Biochemist: This site on the DUF2487 family protein from Laceyella mixes aromatic and aliphatic side chains with charged groups and exposed backbone. How does a minibinder cover the greasy parts without leaving the polar ones stranded?

The target sequence is MILKGIDREQWGSVAAYVDTLLLPISPVRLTGKMLQVDESLFIDELANDLEEKLRGRLLLLPAISYIGQNPEVFKPYINEIIKEMANSGFTYLILLADRAHAAILEDLQEAFAEKTGLVIITHTVEQGEQEGREANLEQAKDQLYQKVLEAWQNHA

The starting binder is MTELEREILRELRELFREMYREARREGKKHAQLAYPYGGKFVFVTVEIKGSKSILHVLPLRGASKAVRRIARLARELLEEELEELMEEFEEEEQ

Predicted complex (target, then binder):
């Protein structure tokens, strides 16, 4: 299900079955009016594909667009999101971001391990060169899908 | 096996067959089915990779022993069903 398109009455009937949150972190850069959005689009395509494949159990949240890459802002911000989601009634949170954030997300995943009832799944991606983009997207789709199924299997 | 378990498995089998056939006819590479039972449900996925398909049967986190038992029985049943369905579509593609 996609949060921004959800019918509130429909939600009441399915909420008990939707236990997984997907939060895309889709960086956008607008340096000198140059629209550096390709990585954001790659992440958005991946998130939409996962939602379609796992519809009925997964809720896709609006993406976070972070123009700056400052870890002193990023890490505390995601930390607060995790704390809120740990009290949301959901049991899985997928953090989907670009490769540059991998170390920070891994640190956050470890920091919250066994501290809450929330299972944190991190996945980072890189679109690569333009000519390899489509192949990289298909590989990323499969890798993310398998990672979520493994988490569901292992924590069931 | 209880009468309730038999009824759930029968219903799940029919829903799975309908889902799989629809996915194959539409040329989809993935399909899923959420089955509600006892306030905790079983999530079923299938990956369709050419002539092969891969099944997953996944209860929600914190599922009771009763729900986990149904998920296990469902996996056994649906694996057999999937093999028959894969053969059905291989024959039709020839």
């Amino acid at each position: 299900m996609i949060l921004k398109g959800i019918d509130r009455e429909q939600w009441g009937s399915v909420a008990a079955y939707v236990d997984t949150l997907l939060l895309p972190i889709s960086p956008v850069r607008l340096t000198g009016k140059m629209l550096q959005v390709d990585e954001s689009l790659f992440i958005d395509e991946l998130a939409n594909d996962l939602e379609e494949k796992l519809r009925g159990r997964l809720l896709l949240l609006p993406a976070i667009s972070y123009i700056g890459q400052n870890p002193e802002v990023f890490k505390p911000y995601i930390n607060e999101i995790i704390k809120e989601m740990a009290n949301s009634g959901f049991t899985y949170l997928i953090l989907l971001a670009d490769r540059a954030h991998a170390a920070i997300l891994e640190d956050l995943q470890e920091a919250f391990a066994e501290k809450t009832g929330l299972v944190i799944i991190t996945h980072t991606v890189e679109q690569g060169e333009q000519e390899g983009r489509e192949a990289n997207l298909e590989q990323a789709k499969d890798q993310l899908y398998q990672k979520v199924l493994e988490a569901w299997q292992n924590h069931a | 096996m209880t009468e309730l378990e038999r009824e759930i498995l029968r219903e799940l089998r029919e829903l799975f067959r309908e889902m799989y056939r629809e996915a194959r006819r539409e040329g989809k590479k993935h399909a899923q089915l959420a089955y509600p039972y006892g306030g905790k449900f079983v999530f079923v996925t299938v990956e369709i990779k050419g002539s092969k398909s891969i099944l997953h049967v996944l209860p929600l986190r914190g599922a009771s022993k009763a729900v986990r038992r149904i998920a296990r029985l469902a996996r056994e049943l649906l694996e057999e069903e999937l093999e028959e369905l894969m053969e059905e579509f291989e024959e039709e593609e020839q």

Structural biologist: It lays three strands and a loop across the target's helices and loops. All the structures and binding outcomes here are computed, and none is measured.

Biochemist: Take Leu58Phe in the binder's third strand. Leu58 rests against target Gln153, and its backbone hydrogen-bonds to target Arg57.

Structural biologist: Predicted binding is far weaker, and no reliable complex emerges. The larger ring may be hard to accommodate in this particular parent, the starting design, which we keep.

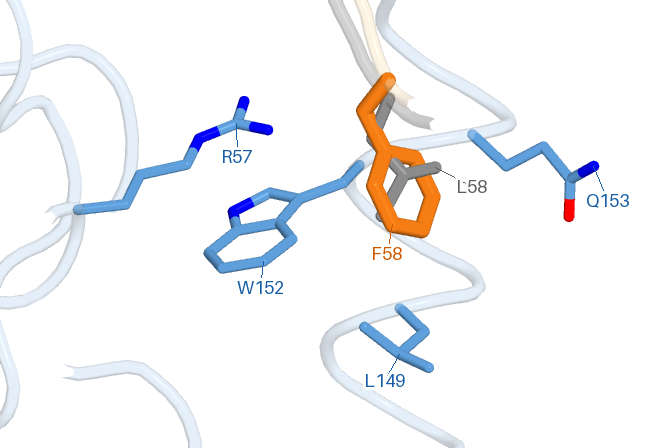
Leu58Phe near target Arg57, Leu149, Trp152 and Gln153, with the old side chain gray, the new one orange and target residues blue. Throughout, dashed lines are the polar contacts of just the one model drawn; the text counts only contacts that most of the models share.

Biochemist: What about Phe41Val/Leu60Lys? Phe41, in the second strand, touches target Tyr17 and Arg57, while Leu60, in the loop after the third, touches target Asp19 and Arg57.

Structural biologist: It ranks far lower, with no dependable placement on the target. Losing a ring could cost packing, and lysine could be repelled by target Arg57, but the effects can't be separated.

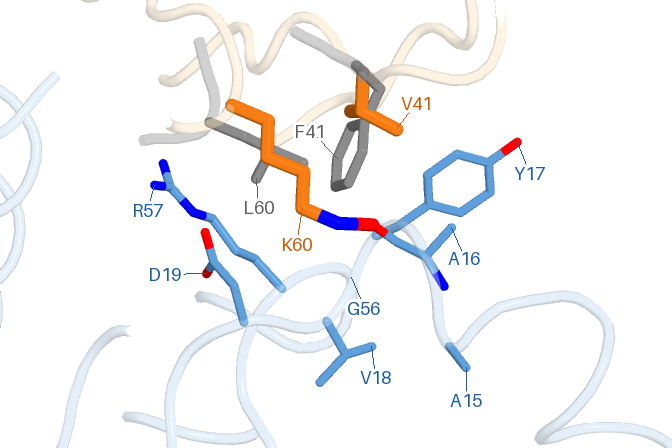
Phe41Val/Leu60Lys with target Tyr17, Asp19 and Arg57.

Biochemist: And Leu60Ala/Arg68Ala? That shortens the same leucine, along with a second-helix arginine that has no lasting target contact.

Structural biologist: This design is predicted to bind much worse, and its position is uncertain. Alanine probably covers too little of the target, though Arg68 might matter to the binder's fold.

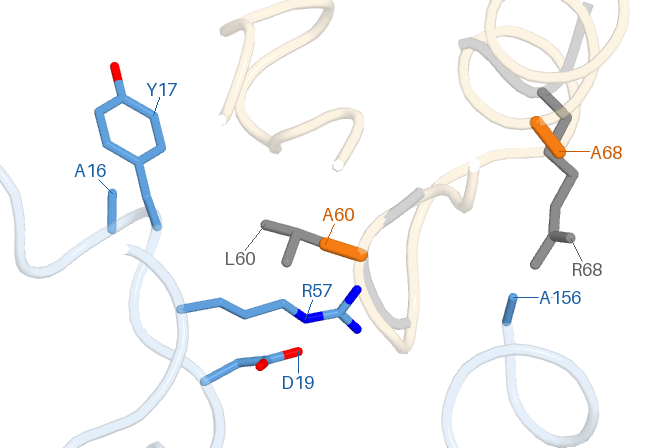
Leu60Ala/Arg68Ala laid onto the parent's pose, near target Tyr17, Asp19 and Arg57.

Biochemist: Consider Glu47Leu/Leu60Arg. Besides the leucine, it replaces a second-strand glutamate that lies against target Tyr145, hydrogen-bonds to Gln146 and sits near the like charge of Asp142.

Structural biologist: It ranks far below the parent, without a trustworthy structure. Any relief of repulsion may be outweighed by losing the hydrogen bond or Leu60's packing.

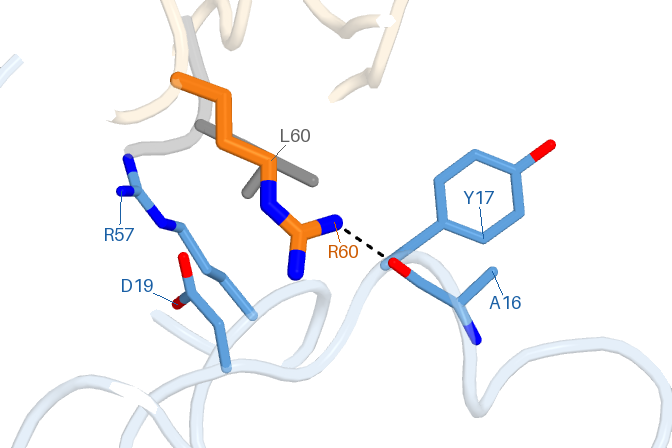
Leu60Arg, from Glu47Leu/Leu60Arg, with target Tyr17, Asp19 and Arg57.

Biochemist: Gln32Pro/Pro36Ser alters the first strand. Gln32 hydrogen-bonds to the backbone of target Glu52 and Arg55, and Pro36 leans on target Tyr17.

Structural biologist: Predicted binding is much stronger, and this becomes the parent. Pro32 nestles against target Lys53, Leu54 and Arg55, while Ser36 still meets Tyr17. Binder Ala34 now reaches target Gly56, Leu60 reaches Tyr17, and Arg61 trades Tyr92 for Thr91. A compact ring may let the strand sit closer, although serine could contribute by freeing the backbone.

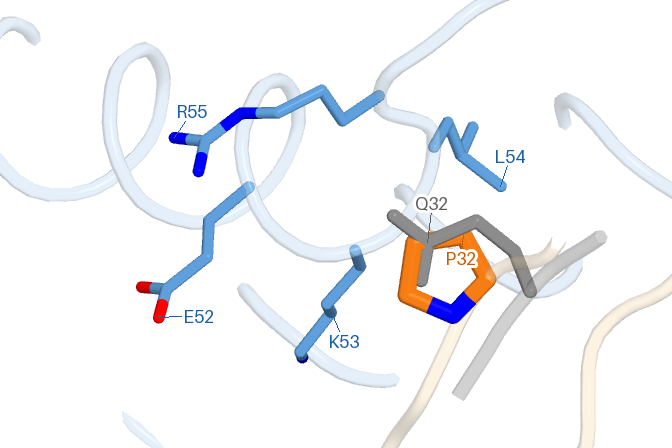
Gln32Pro, from Gln32Pro/Pro36Ser, with target Glu52, Lys53, Leu54 and Arg55.

Biochemist: Then Pro32Asp/Gly39Met replaces that proline and a loop glycine that only grazes target Tyr17.

Structural biologist: The design ranks much lower and finds no convincing placement. Aspartate might seem suited to target Lys53 and Arg55, but a charge is costly to bury. The loop may also need glycine's flexibility.

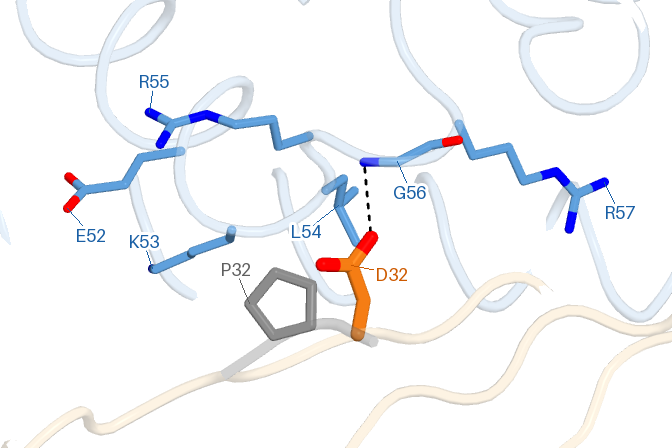
Pro32Asp, from Pro32Asp/Gly39Met, with target Lys53, Leu54 and Arg55.

Biochemist: How does Ala34Phe/Leu60Lys fare? First-strand Ala34 sits on target Gly56, and Leu60 on target Tyr17 and Arg57.

Structural biologist: Predicted binding is far weaker. Phe34 lies against target Tyr17 instead, and Ser36 hydrogen-bonds to that tyrosine. Lys60 touches target Asp19 and bonds to the Ala16 backbone, but Pro32 loses target Leu54. The bulky ring may lift the strand, so new hydrogen bonds need not mean a better fit.

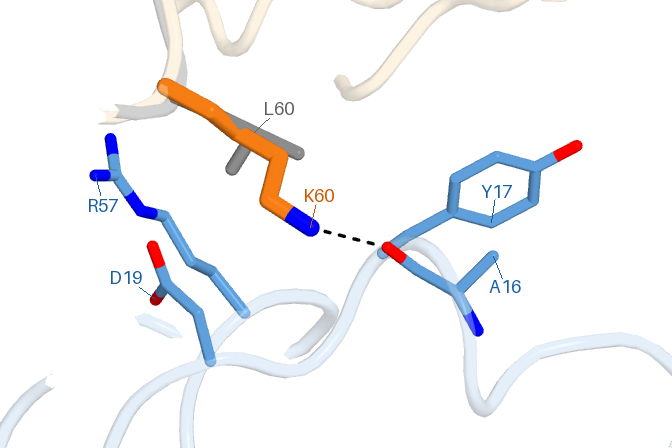
Leu60Lys, from Ala34Phe/Leu60Lys, with target Ala16, Tyr17, Asp19 and Arg57.

Biochemist: Leu60Arg/Arg61Gly replaces that leucine and its loop neighbour. Arg61 touches target Thr91 and His155 and hydrogen-bonds to the Gly117 backbone.

Structural biologist: It is predicted to bind worse. Arg60 bonds to the backbone of target Ala16, and Gly61's backbone to target Asp19. The backbone bond to target Arg57 shifts from binder Leu58 to Pro59. These polar links apparently don't repay the lost packing.

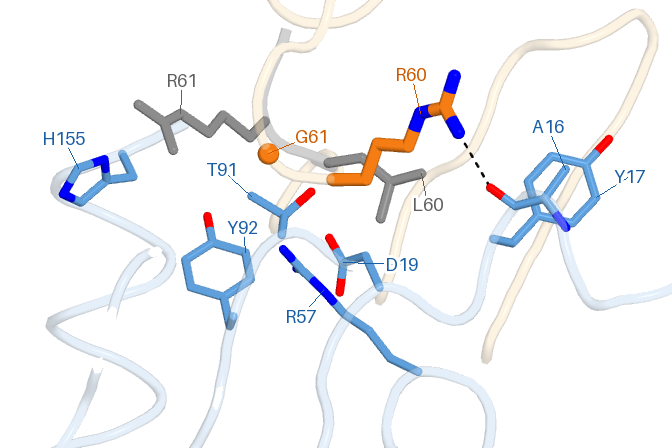
Leu60Arg/Arg61Gly with target Ala16, Asp19, Arg57, Thr91 and His155.

Biochemist: What does Pro59Tyr do? This loop proline scarcely reaches target Arg57 and Ala156.

Structural biologist: It ranks higher and is carried forward. Tyr59 lies against target Ala156, and binder Thr45 gains contact with target Leu149, although Leu58's bond to Arg57 and Arg61's to Gly117 disappear. Added coverage or a less constrained loop could explain the gain.

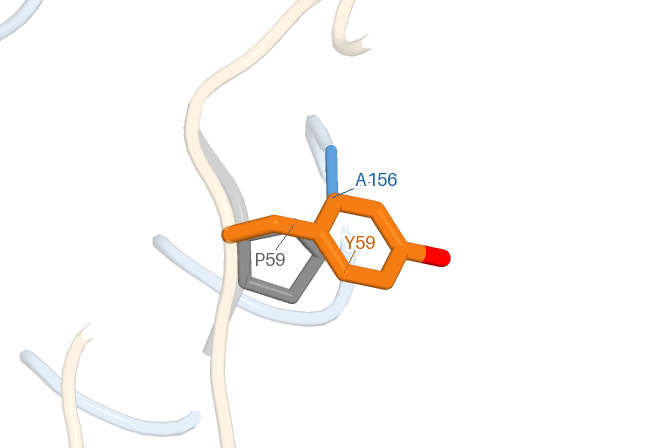
Pro59Tyr beside target Ala156.

Biochemist: In Phe43Leu/Arg61Tyr, second-strand Phe43 starts out against target Leu54, Arg57 and Trp152. Arg61 now touches target Thr91, His155 and Ala156, and bonds to the His155 backbone.

Structural biologist: Predicted binding is much weaker. Leu43 no longer reaches target Leu54, Tyr61 keeps only His155, and Thr45 loses Leu149, though Tyr59 gains a backbone bond to Arg57. Both replacements shed contacts, so either could be responsible.

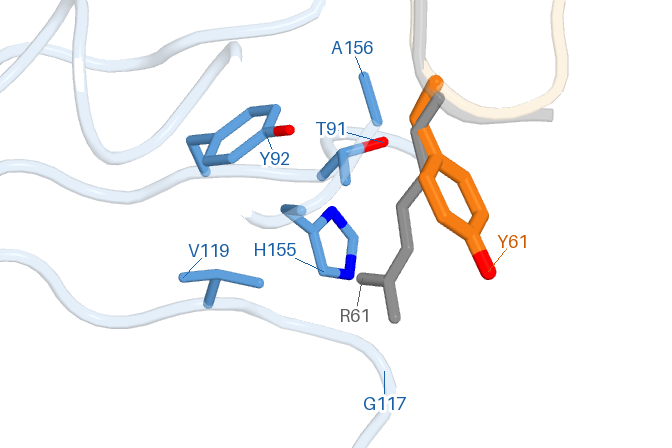
Arg61Tyr, from Phe43Leu/Arg61Tyr, with target Thr91, His155 and Ala156.

Biochemist: Ala71Val is in the binder's second helix, where the alanine has no persistent contact with the target.

Structural biologist: It ranks lower. Valine stays off the target too, and Tyr59 gains a backbone bond to target Arg57, so the contacts don't explain it. Valine's poorer fit to helices is one possibility.

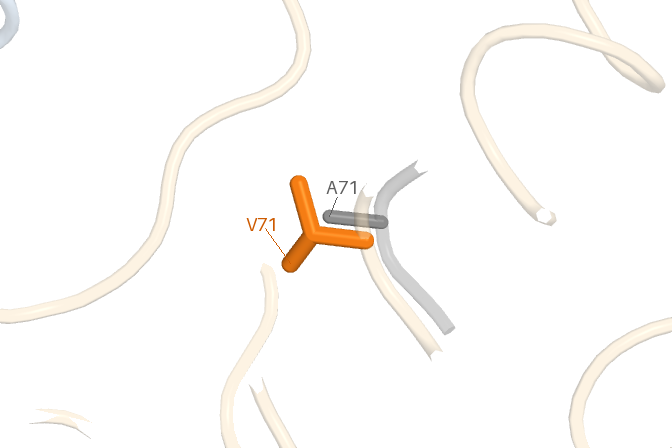
Ala71Val, with no target residue close enough to be drawn.

Biochemist: What of Tyr59Gln/Leu60Thr? Tyr59 covers target Ala156, and Leu60 spans target Tyr17, Asp19 and Arg57.

Structural biologist: That pair is predicted to bind far worse. Both new side chains only brush the target, though Arg61 regains its bond to target Gly117. Smaller, polar residues probably leave this patch poorly covered.

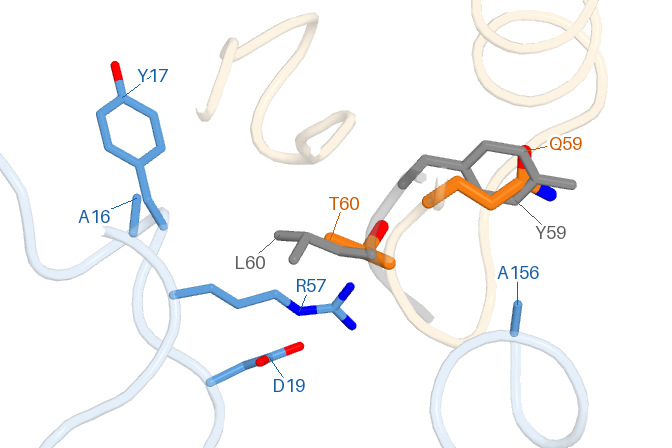
Tyr59Gln/Leu60Thr with target Tyr17, Asp19, Arg57 and Ala156.

Biochemist: Tyr59Gln/Arg61Gln again replaces the ring on target Ala156, this time with the arginine that reaches target Thr91, His155 and Ala156.

Structural biologist: It ranks below the parent. Gln59 makes only glancing contact, Gln61 touches just target His155, without the hydrogen bond, and Thr45 loses target Leu149. The drop is smaller than with Tyr59Gln/Leu60Thr, suggesting that threonine at 60 costs more than glutamine at 61.

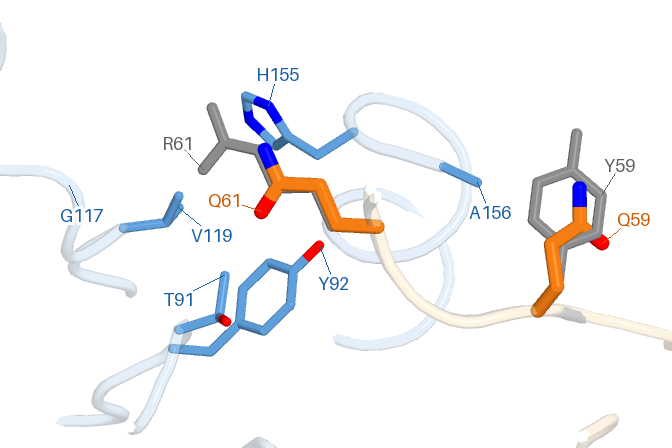
Tyr59Gln/Arg61Gln with target Thr91, His155 and Ala156.

Biochemist: His30Tyr/Arg61Leu replaces that arginine too, plus a first-strand histidine lying against target Lys53 and Tyr145.

Structural biologist: Predicted binding is far weaker, and the complex is too uncertain to read contacts from. Tyrosine may crowd its neighbours, and leucine lacks arginine's reach and hydrogen-bonding tip.

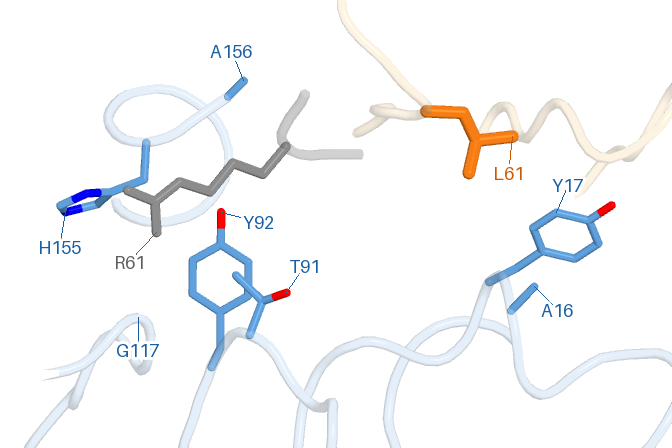
Arg61Leu, from His30Tyr/Arg61Leu laid onto the parent's pose, near target Thr91, His155 and Ala156.

Biochemist: And Leu58Phe/Met86Glu? Leu58 now touches target Trp152 and Gln153, while Met86, in the second helix, has no stable target contact.

Structural biologist: It is predicted to bind better and becomes the parent. Phe58 keeps those partners and adds target Leu149, while Phe43 gains target Arg55 and Gly56. Binder Thr45 and His56 give up Leu149, Thr45 loses its bond to target Tyr145, and Glu86 stays off the interface.

Leu58Phe alone ranks far lower in the starting design, so its effect seems to depend on context. The intervening replacements may make room for the ring, or Glu86 may help indirectly.

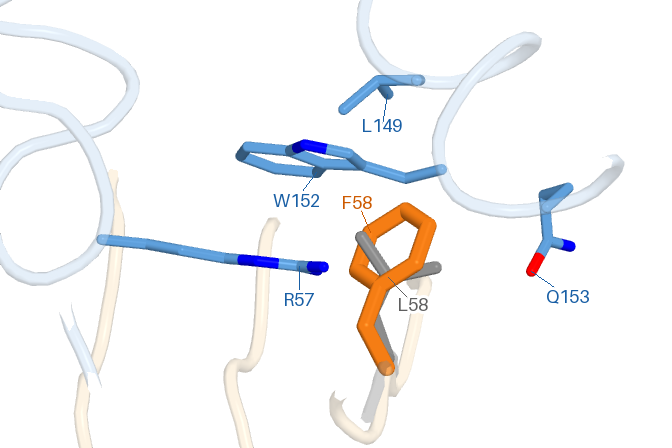
Leu58Phe, from Leu58Phe/Met86Glu, with target Leu149, Trp152 and Gln153.

Biochemist: Take His30Phe/Phe43Ile. His30 meets target Lys53 and Tyr145, and Phe43 spans target Leu54 through Arg57, plus Trp152.

Structural biologist: It ranks far lower, with no credible binding arrangement. Branched isoleucine may lack the necessary reach, and phenylalanine at 30 gives up histidine's polarity.

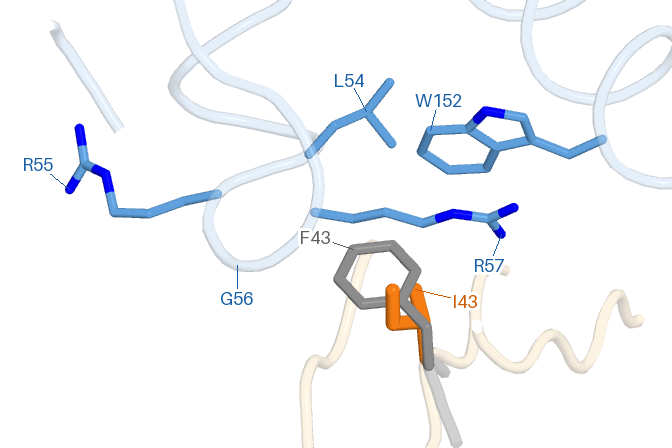
Phe43Ile, from His30Phe/Phe43Ile, with target Leu54, Gly56, Arg57 and Trp152.

Biochemist: What about Phe43Met alone, at that same broad contact?

Structural biologist: Predicted binding is about the same, and the parent stays. Met43 holds target Leu54, Arg57 and Trp152 while losing Arg55 and Gly56, and binder Phe41 picks up target Arg57. Hydrophobic reach seems to matter more than aromaticity, which would also fit the designs with leucine and isoleucine there.

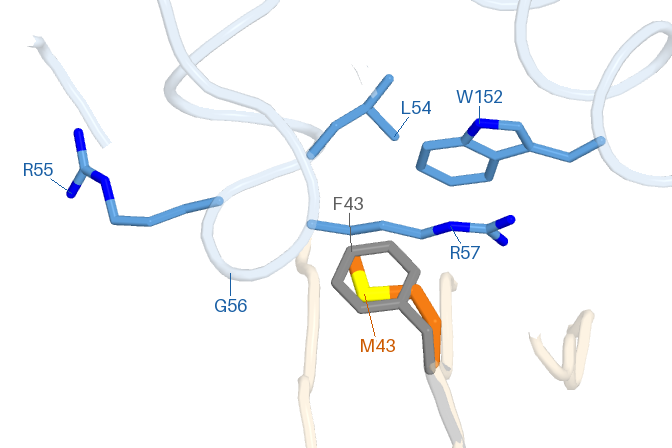
Phe43Met with target Leu54, Arg57 and Trp152.

Biochemist: His30Phe/Pro32Tyr replaces the histidine on target Lys53 and Tyr145, and the proline on target Lys53, Leu54 and Arg55.

Structural biologist: This is predicted to bind much worse, and no pose can be trusted. The larger rings may overcrowd the strand where it meets the target, though neither is tested alone.

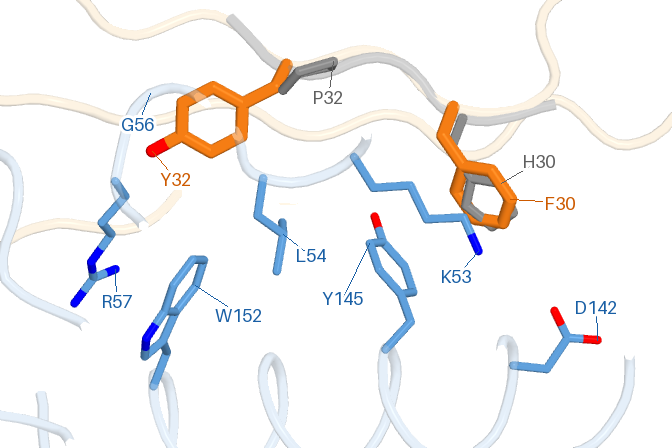
His30Phe/Pro32Tyr with target Lys53, Leu54 and Tyr145.

Biochemist: Which design is best overall, and what does this target want?

Structural biologist: The one carrying Gln32Pro/Pro36Ser/Leu58Phe/Pro59Tyr/Met86Glu ranks far higher than the start, with a confidently modelled interface.

Its sequence is MTELEREILRELRELFREMYREARREGKKHAPLAYSYGGKFVFVTVEIKGSKSILHVFYLRGASKAVRRIARLARELLEEELEELEEEFEEEEQ

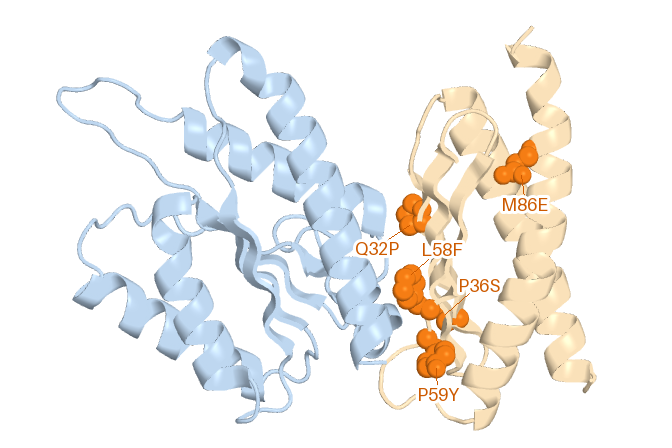
The whole final complex, with the target pale blue, the binder pale orange and side chains that differ from the start as orange spheres.

Structural biologist: The predictions favor a hydrophobic centre, with phenylalanine or methionine at binder position 43 reaching target Leu54, Arg57 and Trp152. In this background, Phe58 suits target Leu149, Trp152 and Gln153. They also favor compact first-strand residues: Pro32 on target Lys53 through Arg55, Ala34 on Gly56, and Ser36 on Tyr17, which binder Phe41 also covers.

In the loop, they favor Leu60 across target Tyr17, Asp19 and Arg57, and Arg61 reaching Thr91 and the His155 backbone. Tyrosine is preferred to proline at 59, although it isn't among the final design's main contacts. At the rim, binder His30 meets target Lys53 and Tyr145, Lys28 forms a salt bridge with Glu52, and Glu47 bonds to Gln146 despite nearby Asp142.

The predictions disfavor larger rings at 30, 32 and 34, aspartate at 32, shorter branched residues at 41 and 43, small or charged residues at 60, and losing Arg61. Those warnings come from paired replacements, so each is tentative, but together they suggest preserving close packing rather than trading it for extra hydrogen bonds.